Designing an antibody Fv against a nitrite reductase small subunit

A loop methionine, flanked by a proline and a tyrosine, marks this site on the nitrite reductase (NAD(P)H) small subunit from Streptomycetaceae. All structures and outcomes here come from computation, not experiment.

Target: MTAPTAPARTLVEIHDGTTWVPVVAYEELTPGRGVPVLLGTEQIALYRDTAGRLYALDHRDPFSGAYVMARGLLGSRAGVPVVASPMYKQAFDLRTGECLDEEGGPEGTSARLRVWPVRTGPGPGPGPA

Starting Fv: VH: QVQLQESGPGLVKPSETLSLTCTVSGFSVSDYNLHWVRQAPGKGLEWLGVILWLGFTFYNTPFTSRLTISVDTSKNQFSLKLSSVTAADTAVYYCARAEGPVMAHWGQGTLVTVSS VL: EIVLTQSPDFQSVTPKEKVTITCRASQSIGNRLHWYQQKPDQSPKLLIKHASTLQSGIPSRFSGSGSGTDFTLTINSLEAEDAATYYCQQNDEGRWTFGQGTKLEIK

The two are predicted to dock like this:
């Protein structure tokens, strides 16, 4: 009898605008924390919240220009799931990327982080609402 | 009222560690980004480093091997240690509290002389 | 590695004149540029944040402009108390850097 086949791992996939790209095994993500991932030339902050939901936002903090958002503090404000930048504390809606603390960006542009579609395994699987 | 006050020895011998404390009032050290800046006599301002509200640190490149910034929440203080000092480290040292990216509140500064 | 270069290093100025100080960044920093005033034997004082926003309590004769790489601090009717050294400061890429300073003296 040969060794049993290792159980399949659930992969986290991010959509790069063209195709779904596997980036990490779901079980490797720590609940309540983020990790930075590369998607081609894009740096993305991938979060798993304490309920196991997945979110993917830009890793670059638009207020500081620093690639720090994956180190941000997850939480909520009035029922809205957010991440607070470790740099200047601006909170961003995890679902929309909208900055809740300021209406405009530091260069007169939007302070919104791009939201990247994220799922587990093949097929359409948006994160929970 | 927001206040910051530097304290520590005014004289440090070469090769030793310069150690300063900033005592603050009117806010908690764990809620703000906190900077150290120095100014050699007759020279410009030189940013040394920052400790962020979540505890991460960024140091100016020339100091990364010698500088430590830390927070003592129980005393509402933050501190600077600069190892292996030379006469080039003689300066007025300032602590500052950030408001976002700017240093809006400063201590009065303390002169540290590195001399035998 | 963002370097800020101020011009001039030193300027002798006459009261009531308009004074212009420049700061040039080695790469684009958006509006992440701030101005400080330091009088002799005093701590620095924030004047302008985000290139053009006047800090509370600062006289309206001070103004700032610019974005990207080229920034200007203007004093629109110099007063004797404005004799000081002026510093620009940037905060892009998780770094804080000061320019070398511009010293204004009253003629």
């Amino acid at each position: 009898m040969t060794a049993p086949t290792a159980p399949a791992r659930t992969l986290v996939e991010i959509h790069d605008g063209t195709t779904w790209v596997p980036v990490v095994a779901y079980e490797e993500l720590t609940p309540g924390r983020g990790v930075p991932v590369l998607l081609g030339t894009e740096q993305i902050a991938l979060y798993r919240d304490t309920a196991g939901r997945l979110y993917a936002l830009d890793h670059r903090d638009p207020f500081s220009g620093a690639y720090v958002m994956a180190r941000g503090l997850l939480g909520s404000r009035a029922g809205v799931p957010v991440v607070a930048s470790p740099m200047y504390k601006q909170a961003f809606d995890l679902r929309t990327g909208e900055c809740l603390d300021e209406e405009g960006g530091p260069e007169g542009t939007s302070a919104r982080l791009r939201v990247w579609p994220v799922r587990t395994g093949p097929g359409p699987g948006p994160g929970p609402a | 009222q927001v206040q910051l006050q530097e304290s520590g020895p005014g004289l440090v011998k070469p090769s030793e560690t310069l150690s300063l404390t900033c005592t603050v009032s009117g806010f908690s050290v764990s809620d703000y980004n906190l900077h150290w800046v120095r100014q050699a006599p007759g020279k410009g301002l030189e940013w040394l480093g920052v400790i962020l509200w979540l505890g991460f640190t960024f140091y100016n490149t020339p100091f990364t091997s010698r500088l430590t910034i830390s927070v003592d929440t129980s005393k509402n203080q933050f501190s600077l240690k600069l190892s292996s000092v030379t006469a080039a480290d003689t300066a007025v040292y300032y602590c500052a509290r950030a408001e976002g990216p700017v240093m809006a509140h400063w201590g009065q500064g303390t002169l540290v002389t590195v001399s035998s | 590695e963002i370097v800020l270069t101020q011009s001039p290093d030193f300027q002798s100025v006459t009261p009531k004149e308009k004074v212009t100080i420049t700061c040039r960044a080695s790469q684009s920093i958006g509006n992440r540029l701030h101005w400080y005033q330091q009088k002799p034997d005093q701590s620095p004082k924030l004047l302008i944040k985000h290139a053009s926003t006047l800090q509370s309590g600062i006289p309206s004769r001070f103004s700032g402009s610019g974005s990207g790489t080229d920034f200007t601090l203007t004093i629109n009717s110099l007063e004797a108390e404005d004799a000081a050294t002026y510093y620009c400061q940037q905060n892009d890429e998780g770094r804080w850097t000061f320019g070398q300073g511009t010293k204004l003296e009253i003629k």

HC and LC mark the antibody's heavy and light chains, each numbered sequentially; residues without a prefix belong to the target. Each variant is built from and compared with the incumbent, the best design so far.

1. Problem: LC Arg32, in CDR-L1, hydrogen-bonds to the Pro62 and Phe63 backbone and forms a salt bridge with Glu107, but lies near like-charged Arg60. What does LC Arg32Leu do? Solution: Predicted affinity decreases. No reliable pose emerges, but leucine probably suits these polar surroundings poorly.

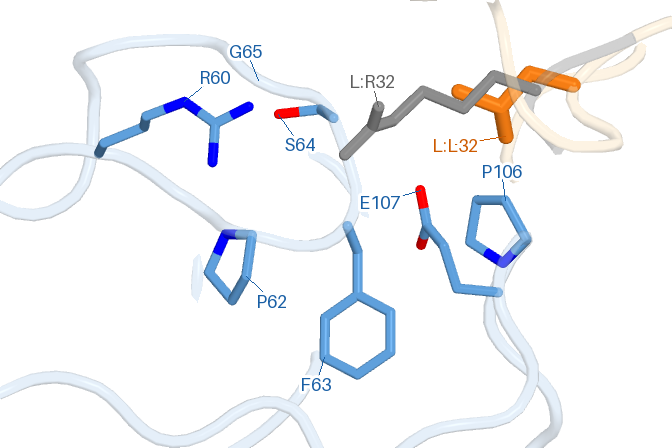
LC Arg32Leu near Arg60, Pro62, Phe63 and Glu107, with the old side chain gray, the new one orange and target residues blue. Here and below, any dashes link polar atoms that lie close in one sampled model; a bond that most other predictions lack is treated as absent in the text.

2. Problem: HC Leu54, in CDR-H2, rests against Leu73 and Pro86. How does HC Leu54Phe fare? Solution: The modelled interaction gets much weaker. The pose is uncertain; a rigid ring may not fit where branched leucine does.

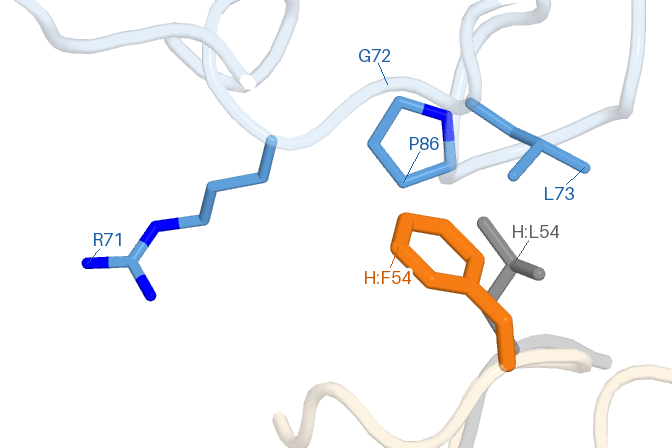
HC Leu54Phe beside Leu73 and Pro86.

3. Problem: HC Trp53, also in CDR-H2, contacts Leu73, Ala84, Pro86 and Lys89 and hydrogen-bonds to the Ser85 and Pro86 backbone. What follows from HC Trp53Leu? Solution: A large predicted loss, with no dependable pose. Leucine lacks both the broad indole surface and its NH donor, which likely explains the cost.

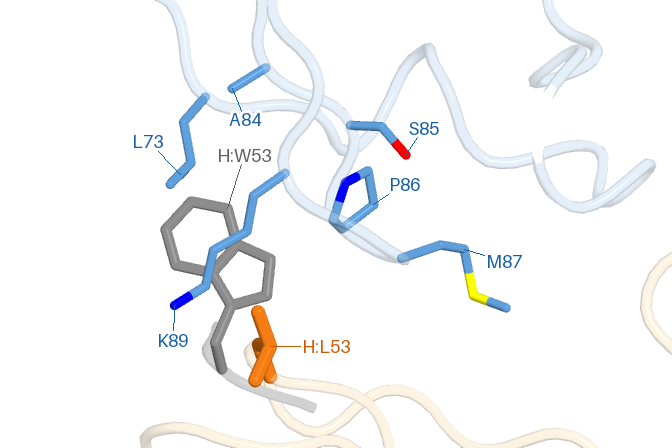
HC Trp53Leu with Leu73, Ala84, Ser85, Pro86 and Lys89.

4. Problem: LC Ile29 in CDR-L1 grazes Glu107, while LC Glu93 in CDR-L3 hydrogen-bonds to Ser64, backbone to backbone. What happens with LC Ile29Val plus LC Glu93Asn? Solution: Predicted affinity increases, and this variant becomes the incumbent. LC Val29 still grazes Glu107; LC Asn93 keeps the backbone bond and adds contact with Gly65. Glu107 gains packing from LC Asn31 but loses its salt bridge to LC Arg32. The shorter, neutral asparagine may fit better, though neither mutation can be credited alone.

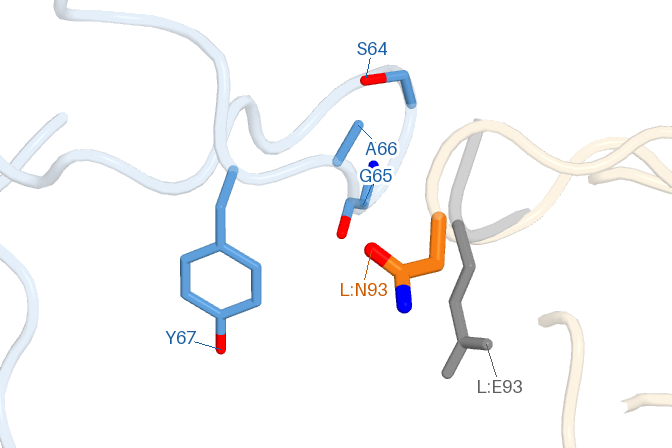
LC Glu93Asn beside Ser64 and Gly65.

5. Problem: HC Trp53 still spans the patch around Leu73 and Pro86, bonding to the target backbone. What about HC Trp53Met? Solution: Predicted affinity is far lower, and the contacts cannot be assigned confidently. As with leucine, hydrophobicity alone seems no substitute for a flat ring that donates a hydrogen bond.

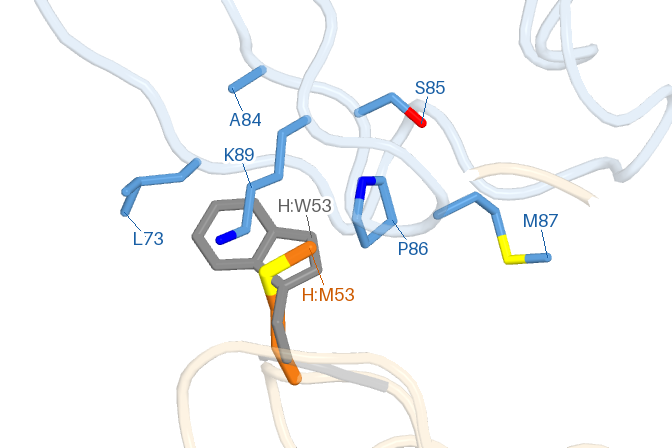
HC Trp53Met with Leu73, Ser85 and Pro86.

6. Problem: HC Pro101, in CDR-H3, lies against Tyr88. What does HC Pro101Phe bring? Solution: The predicted loss is large, with no trustworthy pose. Phenylalanine may crowd the tyrosine, or the loop may need proline's constrained backbone.

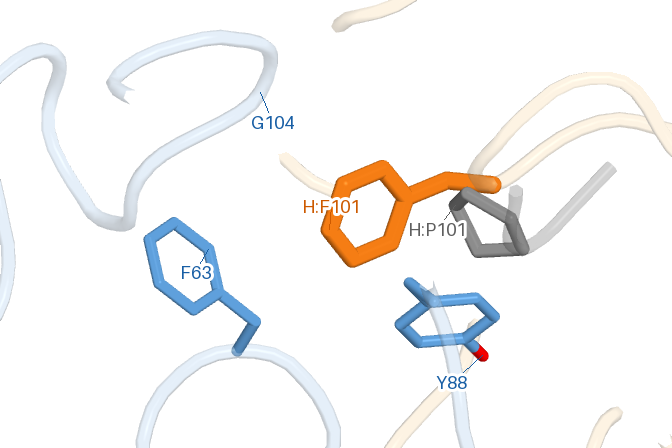
HC Pro101Phe near Phe63 and Tyr88.

7. Problem: In CDR-H2, HC Phe56 touches Arg71 and Pro86, and HC Phe58 touches Met87. How do HC Phe56Arg and HC Phe58Thr fare together? Solution: The modelled interaction gets weaker. HC Arg56 puts positive charge near Arg71, and HC Thr58 makes no lasting contact. LC Arg32, LC His50 and LC Asn91 gain contacts with Phe63, while LC Asn93 leaves Gly65. Repulsion and lost aromatic packing are both plausible causes, but cannot be separated.

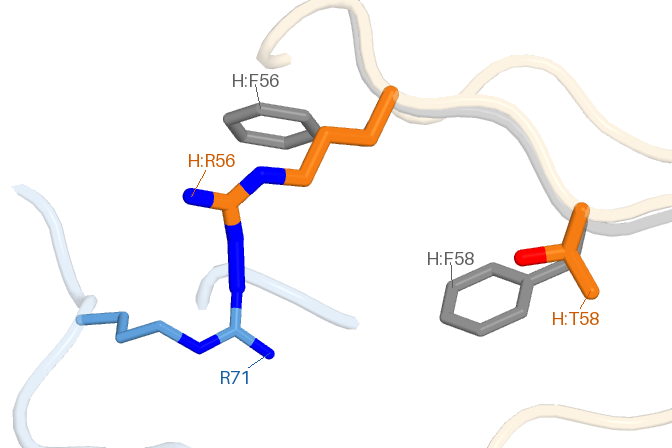
HC Phe56Arg and HC Phe58Thr with Arg71, the old binder laid onto the new pose.

8. Problem: LC Asn91, in CDR-L3, hydrogen-bonds to Tyr88. What is the effect of LC Asn91Asp? Solution: Predicted affinity is higher, so the mutation joins the incumbent. The bond persists, and HC Leu54 now also touches Gly72. A carboxylate probably accepts the tyrosine's hydrogen bond better than the similarly sized amide.

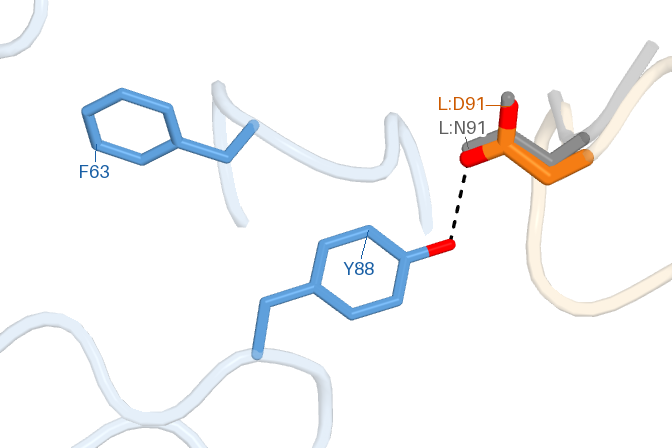
LC Asn91Asp with Phe63 and Tyr88.

9. Problem: LC Val29 only brushes Glu107. What does LC Val29Lys do? Solution: It brings a predicted loss. The lysine finds no steady partner on the target. LC Asn93 gains contact with Ala66, but LC Arg32 loses its Pro62 bond, suggesting that the long, charged side chain unsettles CDR-L1.

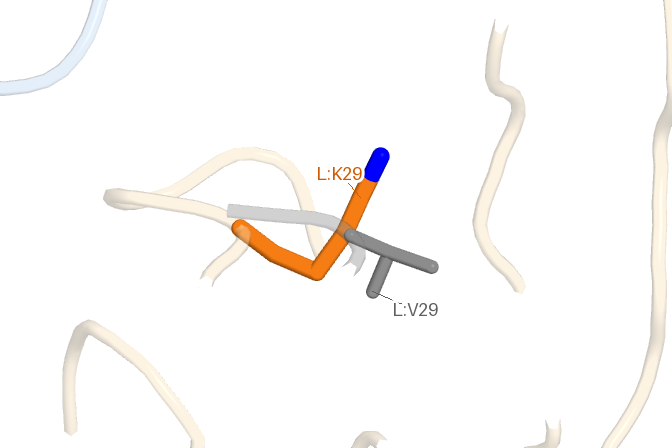
LC Val29Lys, with no target residue close enough to draw.

10. Problem: HC Leu54 sits against Gly72, Leu73 and Pro86. How does HC Leu54Lys compare? Solution: Predicted affinity decreases sharply. Lysine keeps the Pro86 contact and bonds to the Arg71 backbone, but leaves Gly72 and Leu73. HC Trp53 loses its Ala84 contact and Ser85 bond, and LC Arg32 its Pro62 bond. The new polar contact apparently cannot repay the disruption of a nonpolar patch.

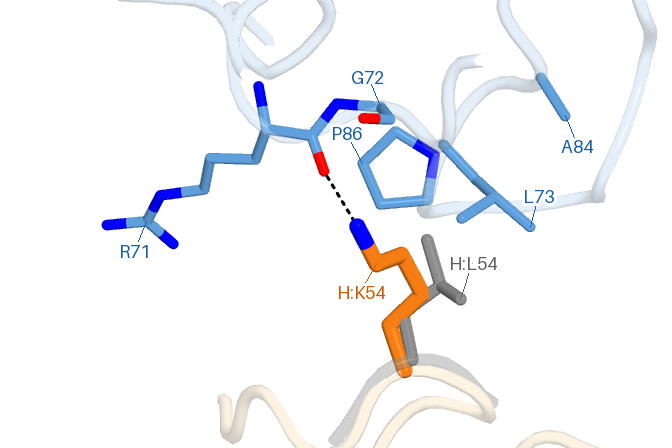
HC Leu54Lys with Arg71, Gly72, Leu73 and Pro86.

11. Problem: What if the same leucine, on Gly72, Leu73 and Pro86, undergoes HC Leu54Pro? Solution: The modelled interaction gets far weaker, leaving the pose unresolved. Proline has less reach and may distort the loop carrying HC Trp53.

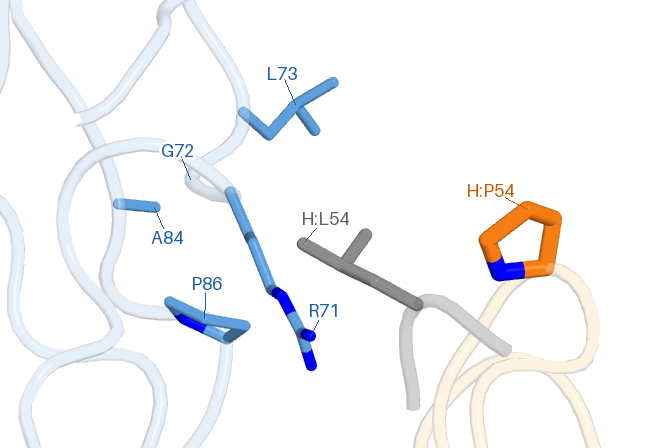
HC Leu54Pro laid onto the earlier design's pose, near Gly72, Leu73 and Pro86.

12. Problem: HC Asn33, in CDR-H1, hydrogen-bonds to the Met87 backbone. What comes of HC Asn33Trp? Solution: Predicted affinity is much lower. No pose is convincing, but tryptophan likely forfeits that bond and overfills the space.

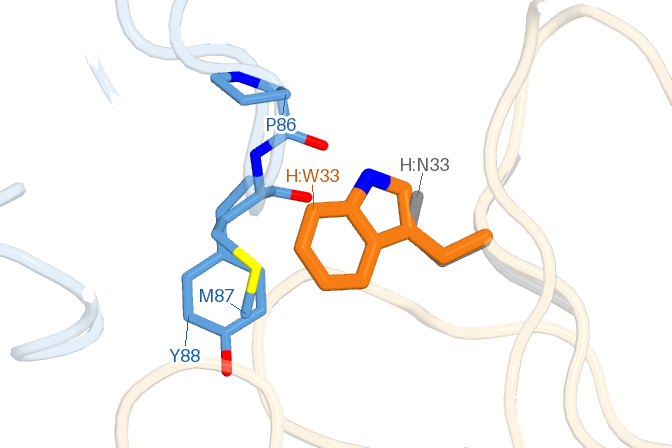
HC Asn33Trp laid onto the earlier design's pose, beside Pro86, Met87 and Tyr88.

13. Problem: LC Arg32 remains near Arg60, bonded to the Pro62 and Phe63 backbone. What does LC Arg32Lys do? Solution: Predicted affinity is essentially unchanged, and the incumbent stays. Lysine, also near Arg60, touches Ser64 without those bonds, suggesting that a long, positive side chain matters more than the exact bonding.

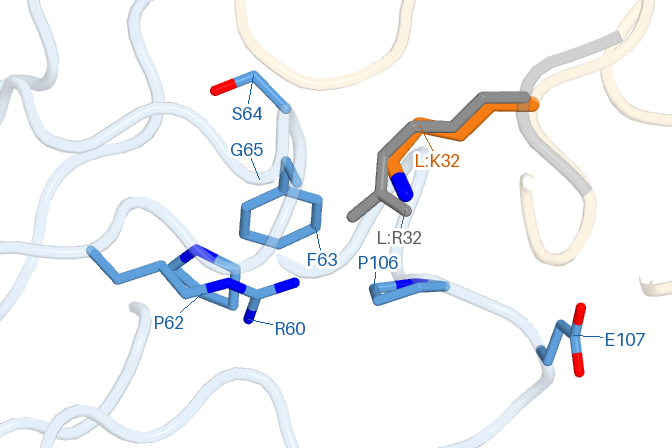
LC Arg32Lys with Arg60, Pro62, Phe63 and Ser64.

14. Problem: Starting from that arginine and its Pro62 and Phe63 bonds, how does LC Arg32Phe fare? Solution: Predicted affinity is lower. The ring contacts Phe63, Ser64 and Pro106, while HC Leu54 loses Gly72. Together with the leucine and lysine variants, this suggests that nonpolar packing cannot replace positive charge here, perhaps because Glu107 is nearby.

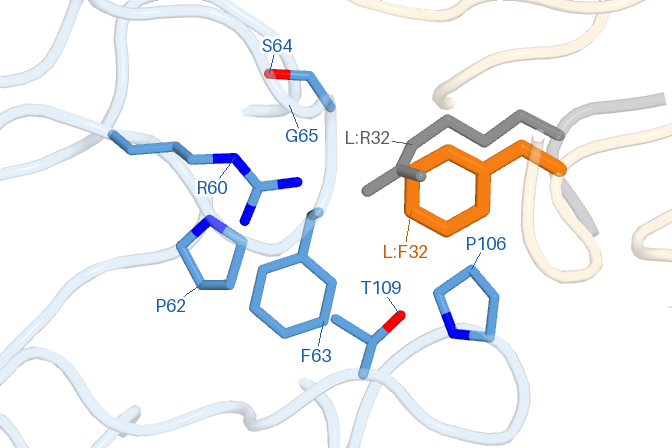
LC Arg32Phe with Phe63, Ser64 and Pro106.

15. Problem: LC Asp92, in CDR-L3, makes only glancing contact with Ser64 and Gly65. What follows from LC Asp92Tyr? Solution: A predicted gain, giving a new incumbent. Tyrosine settles against Gly65, and LC Asn31 gains a backbone-to-backbone hydrogen bond with Pro106. Glycine's exposed backbone may welcome a flat ring, although removing the negative charge could also help.

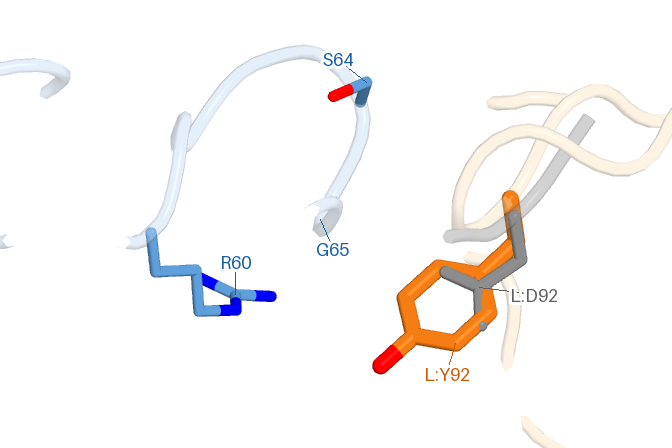
LC Asp92Tyr near Arg60, Ser64 and Gly65.

This variant is the best overall, carrying LC Ile29Val, LC Asn91Asp, LC Asp92Tyr and LC Glu93Asn. Its predicted affinity is far higher than the starting design's, and its interface is modelled with confidence.

Final Fv: VH: QVQLQESGPGLVKPSETLSLTCTVSGFSVSDYNLHWVRQAPGKGLEWLGVILWLGFTFYNTPFTSRLTISVDTSKNQFSLKLSSVTAADTAVYYCARAEGPVMAHWGQGTLVTVSS VL: EIVLTQSPDFQSVTPKEKVTITCRASQSVGNRLHWYQQKPDQSPKLLIKHASTLQSGIPSRFSGSGSGTDFTLTINSLEAEDAATYYCQQDYNGRWTFGQGTKLEIK

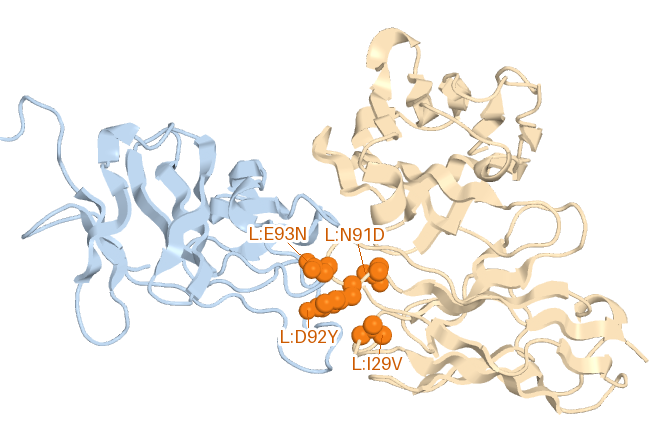
The final complex, with the target pale blue, the binder pale orange and side chains that differ from the start as orange spheres.

For this target, the predictions favor a close fit around Pro86, Met87 and Tyr88: an indole at HC Trp53, a branched hydrophobe at HC Leu54, a small polar group at HC Asn33 and a compact ring at HC Pro101. HC Phe56 and HC Phe58, tested only together, add aromatic packing, as does the untested LC Trp96.

On the light chain, they favor a carboxylate at LC Asp91 facing Tyr88, a ring at LC Tyr92 against Gly65, and arginine or lysine at LC position 32, with LC Val29 and LC Asn93 supported as a pair. They argue against extra bulk at the central contacts, positive charge beside Leu73 or Arg71, lysine at LC position 29 and nonpolar replacements for LC Arg32.